Target: HTH-type transcriptional regulator LeuO, from Pseudomonas (possibly one domain of it): MKRNDLRSIDLNLLVVFEALIQERNVTRAASRLSMGQPAVSGALRRLRALFNDPLFKRTGREMKPTPRAISVAQTLGPALDSVCNAIANAQD

Starting binder, a 93-residue minibinder and the first incumbent: GYSKKFIKTLMKIYEEVAKDFGLNKKERKKLGKDFLKEFLAELEKSPKDKKEFLEGFESEDPEEVEDMMYSFADKFLRQKLGIPEGAPPKRNQ

Folding the sequences together gives this model.
């Protein structure tokens, strides 16, 4: 993937993904993000298309991340931290 | 409007969650009216999000729609029954 290809991706979806990984629950993720619950559901649908993976599967009443979701989360967390740090450092 | 299939699925999920909280048939019916009203009110807040949500329900794999239905029902019942997040769903020890 070339860096310019990111222009066609809604990178805000990655923030929603991280909230879903941490909360394992649509309603709690929505509350954390100050988003409507249907909007989080729609974002998850778009995330599934982006990664070509279910990302979460329901086990009983819980959302359990897939192996790919866990792998993405391990890389994504540090990447988002780096973006946040770059922005914060520019404000100094 | 909402389709009969949508309402039936939503209320089936509500019933599953309500039974885990130990509600009897009368209690589930009484709270079910409020649950339905509150759930639909959440969808009506944004026509755009509502449209996308209902399209997800009609898809071949509506799991993200059902995940929202489950989590909404859980939070609704906790609020009505005074059960904190993270606590066991049953009212009795």
């Amino acid at each position: 993937m070339k860096r310019n290809d990111l222009r066609s991706i809604d990178l805000n979806l990655l923030v929603v993904f991280e909230a879903l990984i941490q909360e394992r629950n649509v309603t709690r993720a929505a509350s954390r993000l100050s988003m409507g619950q249907p909007a989080v559901s729609g974002a998850l649908r778009r995330l599934r298309a982006l990664f070509n993976d279910p990302l979460f599967k329901r086990t009983g009443r819980e959302m359990k991340p897939t192996p790919r979701a866990i792998s993405v989360a391990q890389t994504l967390g540090p990447a988002l931290d780096s973006v946040c740090n770059a922005i914060a450092n520019a404000q100094d | 409007g909402y389709s009969k299939k949508f309402i039936k699925t939503l209320m089936k999920i509500y019933e599953e969650v309500a039974k885990d909280f130990g509600l009897n048939k009368k209690e589930r019916k009484k709270l079910g009216k409020d649950f339905l009203k509150e759930f639909l009110a959440e969808l009506e807040k944004s026509p755009k999000d509502k449209k996308e949500f209902l399209e997800g329900f009609e898809s071949e794999d509506p799991e993200e729609v059902e995940d929202m239905m489950y989590s909404f029902a859980d939070k609704f019942l906790r609020q009505k029954l005074g059960i904190p997040e993270g606590a066991p769903p049953k009212r009795n020890q």

Nothing here was measured in a laboratory: the structures are computed, and each effect is called from how a structure prediction model rates the interface.

### Round 1: E63I, E64V, F72S

All three substitutions fall on the binder's helix 4. Glu63 packs on target Lys57 and hydrogen-bonds to the backbone of Arg58. Glu64 forms salt bridges with Arg45 and Arg48, packs on Leu44 and Arg45, and makes a backbone hydrogen bond to Ser41. Phe72 packs on Gln37, and its backbone bonds to Thr27.

The short version for E63I, E64V, F72S: likely worse binding. The incumbent stays. The model finds no dependable pose, so new contacts cannot be read. Losing two acids opposite basic residues is a plausible cause, though the three changes cannot be separated.

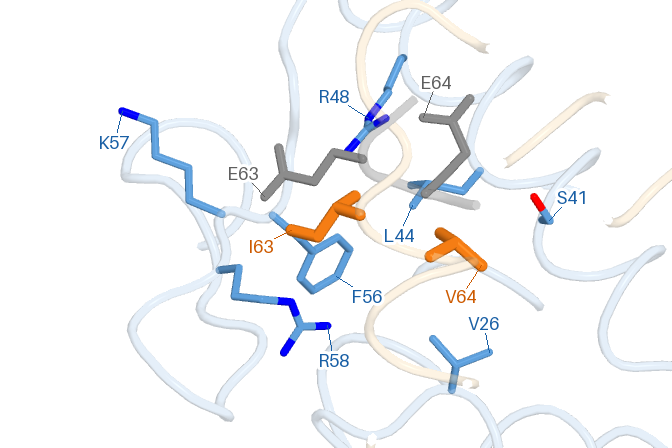
Close-up of E63I and E64V, with the old side chains in gray, the new ones in orange and target residues including Leu44, Arg48, Lys57 and Arg58 in blue. The close-ups each come from a single predicted structure, whose polar contacts are dashed; the text counts only contacts that most of the models share.

### Round 2: D49R, E52Y, E63R

Asp49 and Glu52 sit on helix 3, Glu63 on helix 4. Asp49 packs on target Pro38 and Ala39; Glu52 packs on Gly42 and pairs with Arg46; Glu63 has the Lys57 and Arg58 contacts described above.

Following D49R, E52Y, E63R, the target is predicted to be bound far worse than by the incumbent, which is kept. Again the placement is too uncertain to yield contacts. Two new arginines facing a basic surface probably bring repulsion, but the share of each substitution is unknown.

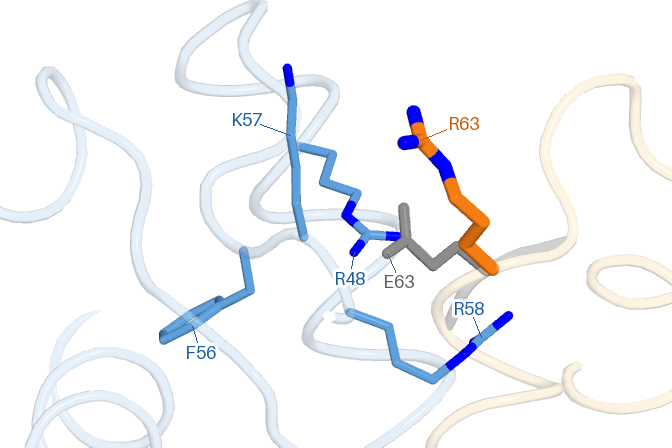
Close-up of E63R, laid onto the earlier design's pose, near target residues Arg48, Phe56, Lys57 and Arg58.

### Round 3: D20I

Asp20, on helix 1, forms a salt bridge with target Arg61. Isoleucine is uncharged and greasy.

Evaluated D20I. This binder is predicted to bind more weakly than the incumbent, which remains in place. No reliable pose emerges for Ile20. As this is a single substitution, the predicted loss belongs to it, and the likely reason is that an aliphatic side chain offers arginine no charge partner.

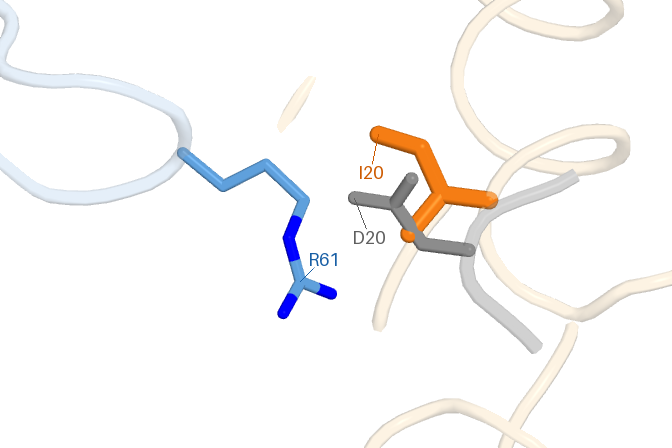
Close-up of D20I beside target residue Arg61.

### Round 4: D20Y

The same helix 1 position is tested with an aromatic residue. Asp20 again starts with its salt bridge to target Arg61.

The D20Y variant binds the target about equally, probably. The incumbent is not replaced. Tyr20 now packs on Arg61 in place of the salt bridge. An aromatic ring can lie favorably against arginine's charged group, which may be why tyrosine is tolerated here and isoleucine is not.

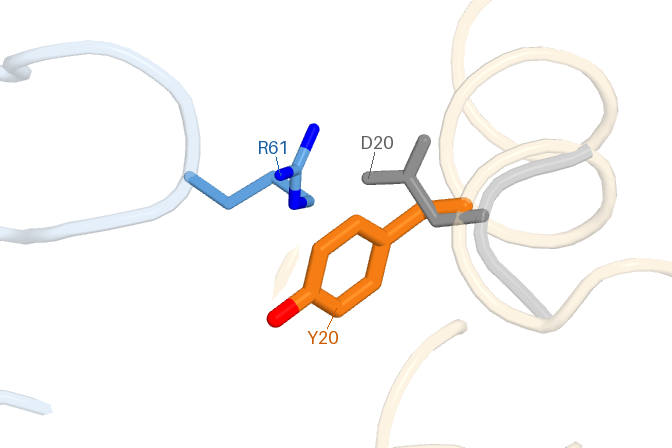
Close-up of D20Y beside target residue Arg61.

### Round 5: E42Q, D67Q

Glu42, on helix 2, packs on target Gln37 and Pro38 and hydrogen-bonds to the backbone of Gln37. Asp67, on helix 4, pairs with Arg58 and packs on Met63. Glutamine is polar but carries no charge.

The short version for E42Q, D67Q: likely much worse binding. The incumbent stands. The model gives no trustworthy position for either glutamine. Removing negative charge near a basic surface may be the cost, but the pair was only tried together.

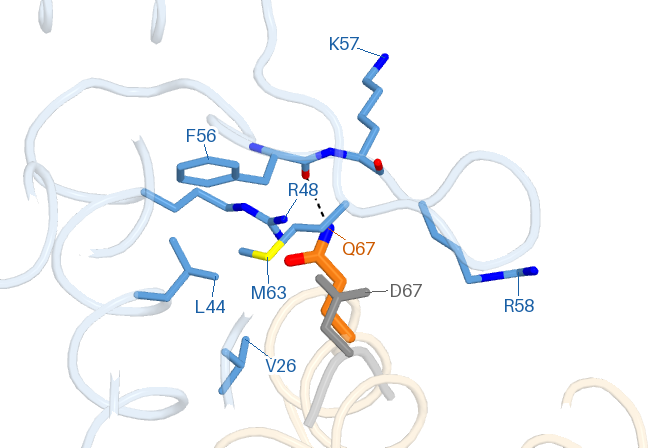
Close-up of D67Q near target residues including Leu44, Phe56, Arg58 and Met63.

### Round 6: K75H

Lys75 lies toward the end of helix 4 and packs on target Thr27. Histidine is smaller, aromatic and usually less positively charged.

Following K75H, the target is predicted to be bound better than by the incumbent, so this design becomes the new one and His75 is carried forward. His75 still packs on Thr27, so the listed contact does not account for the gain. Less positive charge facing a basic target is one possible reason.

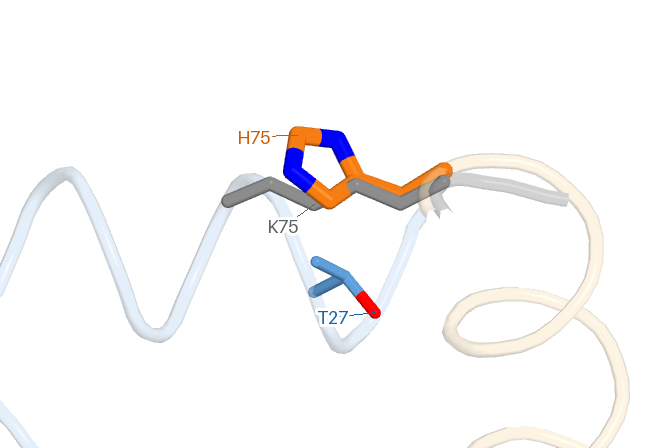
Close-up of K75H beside target residue Thr27.

### Round 7: D49F, F53N, E63Q

Asp49 packs on target Ala39, and its helix 3 neighbor Phe53 packs on Pro38 and Ser41. Glu63 on helix 4 hydrogen-bonds to the backbone of Arg58.

Evaluated D49F, F53N, E63Q. This binder is predicted to bind far more weakly than the incumbent, which is retained. The predicted pose is not firm enough to describe. Asparagine offers less nonpolar surface than phenylalanine opposite Pro38, a plausible contributor, but the blame cannot be divided.

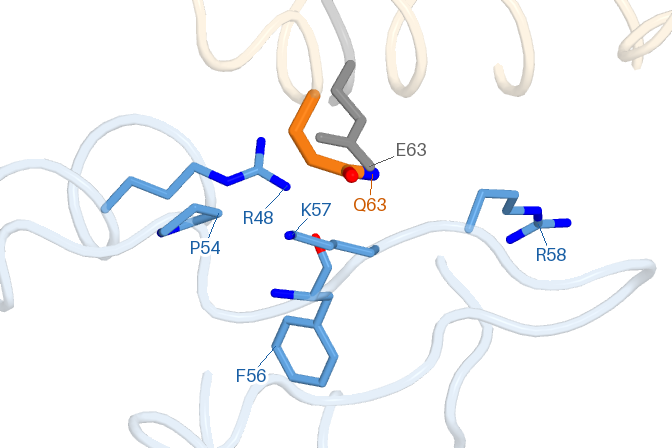
Close-up of E63Q near target residues including Arg48, Phe56, Lys57 and Arg58.

### Round 8: D20Q, Y70E

Asp20 both packs on and pairs with target Arg61. Tyr70, on helix 4, packs on Arg58.

The D20Q, Y70E variant binds the target much worse, probably. The incumbent is unchanged. Here the new contacts are visible: Gln20 hydrogen-bonds to Arg61 and packs on it, while Glu70 pairs with Arg58 and packs on Arg61. Elsewhere, the binder's Ser59 and Glu64 lose their bonds with Arg45, and Asp67 loses its packing on Met63. Those losses may outweigh the local gains, though which substitution causes them is unclear.

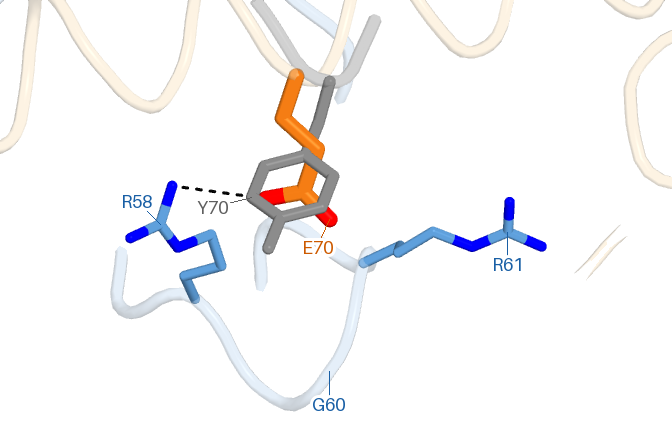
Close-up of Y70E near target residues Arg58, Gly60 and Arg61.

### Round 9: E42K, E52A, E63D

Three glutamates change. Glu42 packs on target Gln37 and Pro38 and bonds to the backbone of Gln37; Glu52 pairs with Arg46; Glu63 bonds to the backbone of Arg58.

The short version for E42K, E52A, E63D: likely much worse binding. The incumbent continues. No interface is predicted with confidence. The set swaps one acid for a base, deletes another and shortens the third, so weaker charge matching is a reasonable inference for the group, not for any one member.

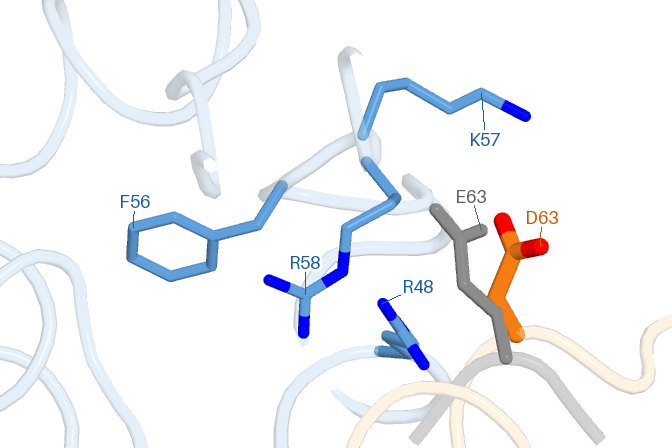
Close-up of E63D near target residues Arg48, Phe56, Lys57 and Arg58.

### Round 10: D20E, E64P

Asp20 pairs with and packs on target Arg61. Glu64 pairs with Arg45 and Arg48, packs on Leu44 and Arg45, and makes a backbone hydrogen bond to Ser41. Proline gives up that side-chain charge.

Following D20E, E64P, the target is predicted to be bound far better than by the incumbent. Glu20 and Pro64 are carried forward. Glu20 keeps the salt bridge to Arg61. Pro64 retains the backbone bond to Ser41 and packs on Leu44, Arg45 and Arg48, while neighboring Val65 gains its own backbone bond to Ser41. That extra bond may help, but the contacts do not fully explain so large a gain, and the two substitutions are not separated.

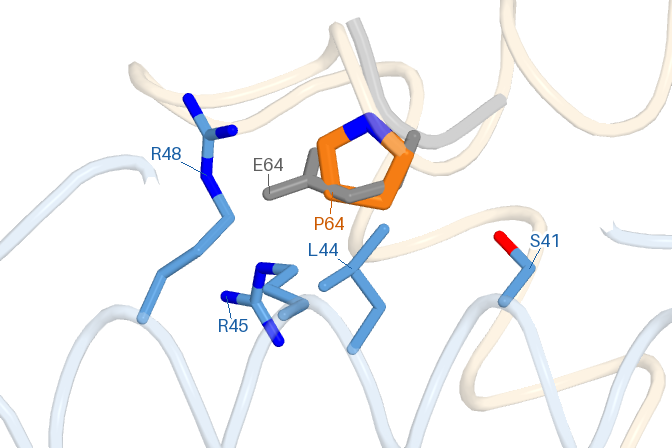
Close-up of E64P near target residues Ser41, Leu44, Arg45 and Arg48.

### Round 11: S59G, M68N, E85Q

Ser59, in a loop, hydrogen-bonds to target Arg45. Met68, on helix 4, packs on Val26, Gln37 and Pro38. Glu85, in a loop near the end of the chain, pairs with Arg28.

Evaluated S59G, M68N, E85Q. This binder is predicted to bind far more weakly than the incumbent, which holds its place. Asn68 gains several hydrogen bonds with Gln37 and Ser41 but drops Pro38. Gly59 has no lasting contact, and Gln85 only grazes Arg28. Val65 also loses its bond to Ser41. Less nonpolar packing at 68 may matter more than the added polar bonds, but the trio leaves this open.

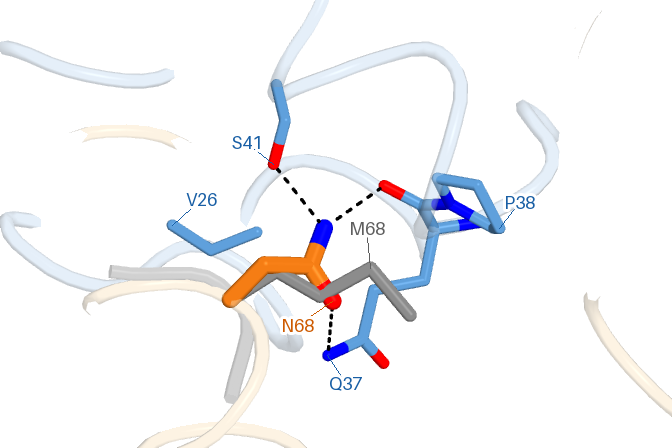
Close-up of M68N near target residues Val26, Gln37, Pro38 and Ser41.

### Round 12: D49E

Asp49, on helix 3, packs on target Ala39. Glutamate keeps the charge and adds length.

The D49E variant binds the target about equally, probably. The incumbent remains. Glu49 still packs on Ala39. Elsewhere Ser71 gains packing on Thr27, while Glu63 loses its bond to the backbone of Arg58. The unchanged charge and similar chemistry fit the neutral prediction.

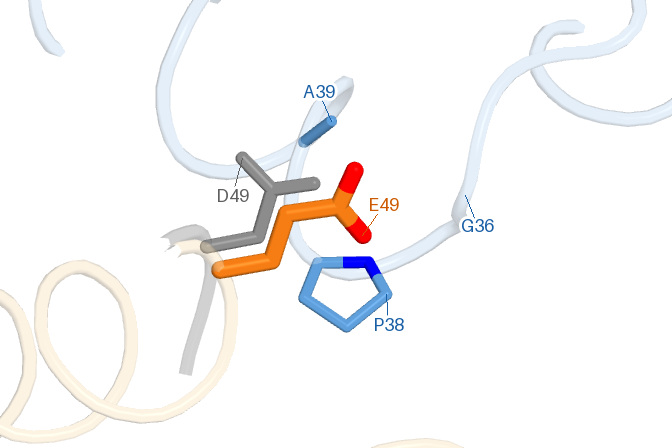
Close-up of D49E near target residues Gly36, Pro38 and Ala39.

### Round 13: E42D, D61Q, E85D

Glu42 packs on target Gln37 and Pro38 and bonds to the backbone of Gln37. Asp61, in the loop before helix 4, pairs with Arg48, and Glu85 pairs with Arg28.

The short version for E42D, D61Q, E85D: likely much worse binding. The incumbent stays. All three new residues make only marginal contact with their former partners, and Glu63 loses its bond to the backbone of Arg58. The shorter acids at 42 and 85 may simply reach less well, though the effects remain pooled.

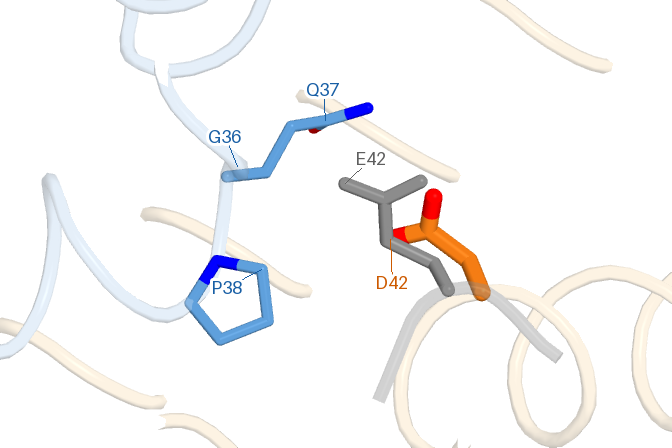
Close-up of E42D near target residues Gly36, Gln37 and Pro38.

### Round 14: E42F, E63D

Glu42 has the same Gln37 and Pro38 contacts. Glu63 now pairs with target Arg48 as well as bonding to the backbone of Arg58.

Following E42F, E63D, the target is predicted to be bound far worse than by the incumbent, which is kept. The model cannot place the variant securely. Phenylalanine cannot replace the side-chain hydrogen bond that Glu42 makes, a likely handicap, but E63D may contribute too.

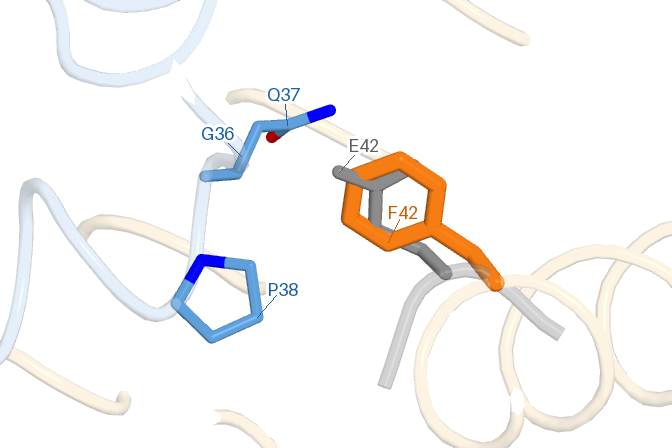
Close-up of E42F near target residues Gly36, Gln37 and Pro38.

### Round 15: E85Q

Glu85 pairs with target Arg28. This round tests glutamine there alone.

Evaluated E85Q. This binder is predicted to bind about as strongly as the incumbent, which is not replaced. Gln85 makes only a faint contact with Arg28. The salt bridge therefore seems to add little to the prediction, perhaps because it sits in a loop near the chain's end.

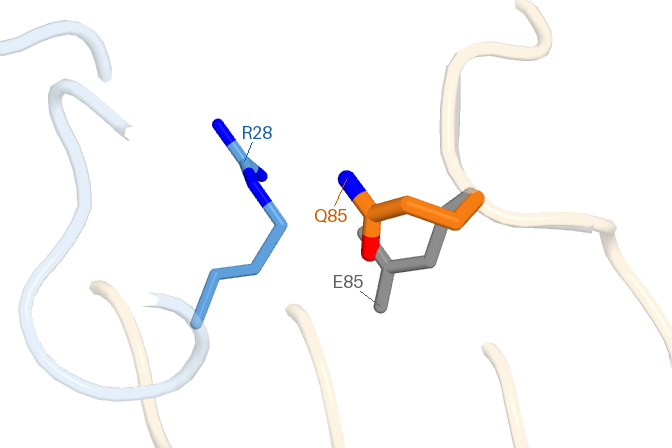
Close-up of E85Q beside target residue Arg28.

### Round 16: E20W, V65A, D67F

Glu20 pairs with target Arg61. Val65 makes a backbone hydrogen bond to Ser41. Asp67 pairs with Arg58 and packs on Met63.

The E20W, V65A, D67F variant binds the target better, probably. It becomes the incumbent, carrying all three substitutions forward. Trp20 packs on Arg61, Ala65 keeps the backbone bond, and Phe67 packs on Leu44, Phe56, Lys57, Arg58 and Met63. The binder's Glu16 also gains a salt bridge with Arg58, while Asp74 loses one with Arg61. Broader aromatic packing is a plausible source of the gain, but no single substitution can claim it.

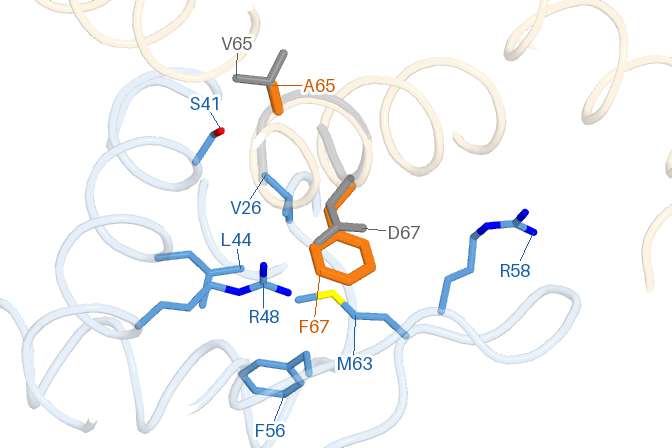
Close-up of D67F and V65A near target residues including Ser41, Leu44, Phe56, Arg58 and Met63.

### Round 17: E52R, E63V, F67N

Glu52 packs on target Gly42. Glu63 pairs with and packs on Arg48 and Lys57, and bonds to the backbone of Arg58. Phe67 has the broad packing just described.

The short version for E52R, E63V, F67N: likely much worse binding. The incumbent stands. No credible set of new contacts is available. The group removes two acids and an aromatic side chain, so both charge matching and packing may suffer.

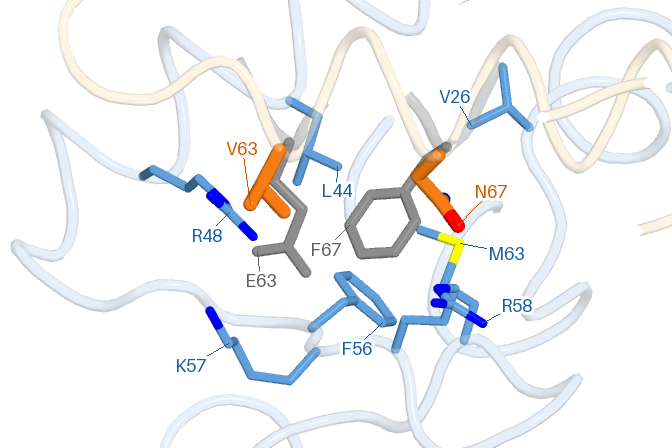
Close-up of F67N and E63V, laid onto the earlier design's pose, near target residues including Leu44, Arg48, Lys57 and Met63.

### Round 18: W20Y, D49F, F67W

Trp20 packs on target Arg61, Asp49 on Ala39, and Phe67 on Leu44, Phe56, Lys57, Arg58 and Met63.

Following W20Y, D49F, F67W, the target is predicted to be bound far worse than by the incumbent, which is retained. Tyr20 and Phe49 keep their predecessors' contacts. Trp67 holds Lys57, Arg58 and Met63 but loses Leu44 and Phe56, and Glu63 loses its contacts with Lys57. Tryptophan's larger size may suit the site at 67 poorly, though D49F could also be responsible.

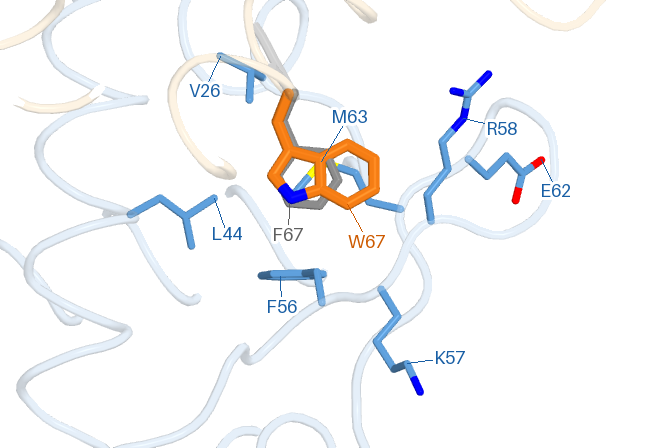
Close-up of F67W near target residues including Leu44, Phe56, Lys57, Arg58 and Met63.

### Round 19: F67D, S71D, E85K

Phe67 has its broad packing. Ser71, on helix 4, packs on target Val26 and Thr27 and hydrogen-bonds to Thr27. Glu85 pairs with Arg28.

Evaluated F67D, S71D, E85K. This binder is predicted to bind about as strongly as the incumbent, which stays. Asp67 pairs with Arg58 and still packs on Met63; Asp71 pairs with Arg58 and packs on Asn25 and Val26; Lys85 packs on Arg28 despite the like charge. New acid pairing with Arg58 may offset the lost aromatic packing.

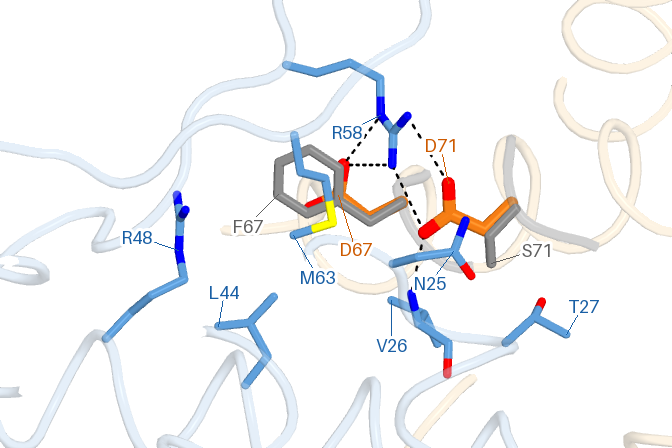
Close-up of F67D and S71D near target residues including Val26, Thr27, Leu44, Arg58 and Met63.

### Final design and lessons

The overall best is the incumbent from round 16, predicted to be far better than the start. It carries D20W, E64P, V65A, D67F and K75H: GYSKKFIKTLMKIYEEVAKWFGLNKKERKKLGKDFLKEFLAELEKSPKDKKEFLEGFESEDPEPAEFMMYSFADHFLRQKLGIPEGAPPKRNQ

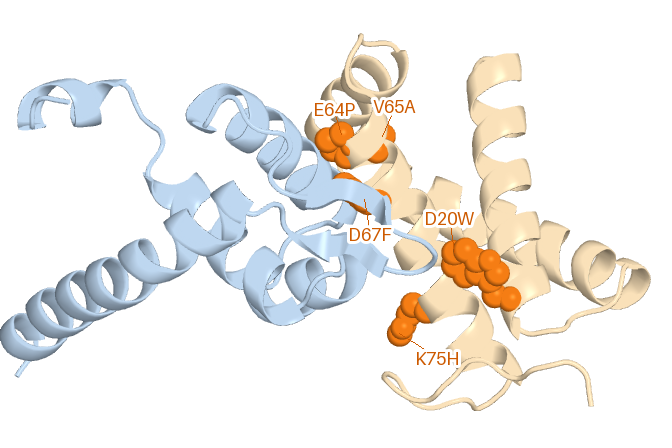
The whole final complex, with the target in pale blue, the binder in pale orange and the side chains that differ from the start as orange spheres.

The predictions favor a binder whose helix 4 carries most of the interface, supported by helices 2 and 3. This target surface is rich in arginine, so acids are generally useful, but not equally everywhere. Glu63 and Glu42 look worth keeping: every variant that replaced either was predicted worse, even with aspartate, though always alongside other changes. Glu52 shows the same pattern with fewer replacements.

Opposite Arg61, position 20 accepts an acid or an aromatic residue; isoleucine alone was predicted worse. Position 67 works with phenylalanine or aspartate, while glutamine, asparagine and tryptophan appeared only in losing combinations. Proline at 64 and alanine at 65 belong to improved sets, without proof of their separate value. Histidine at 75 is the one gain isolated to a single substitution.

Phe53 and Met68 supply nonpolar contact near Pro38, and their polar replacements came only in poorer groups. Position 49 tolerates either acid, but arginine and phenylalanine there accompanied large predicted losses. Position 85 is forgiving: glutamine alone changed little. The main things to avoid are new positive charge at the central acidic positions and the loss of several acids at once.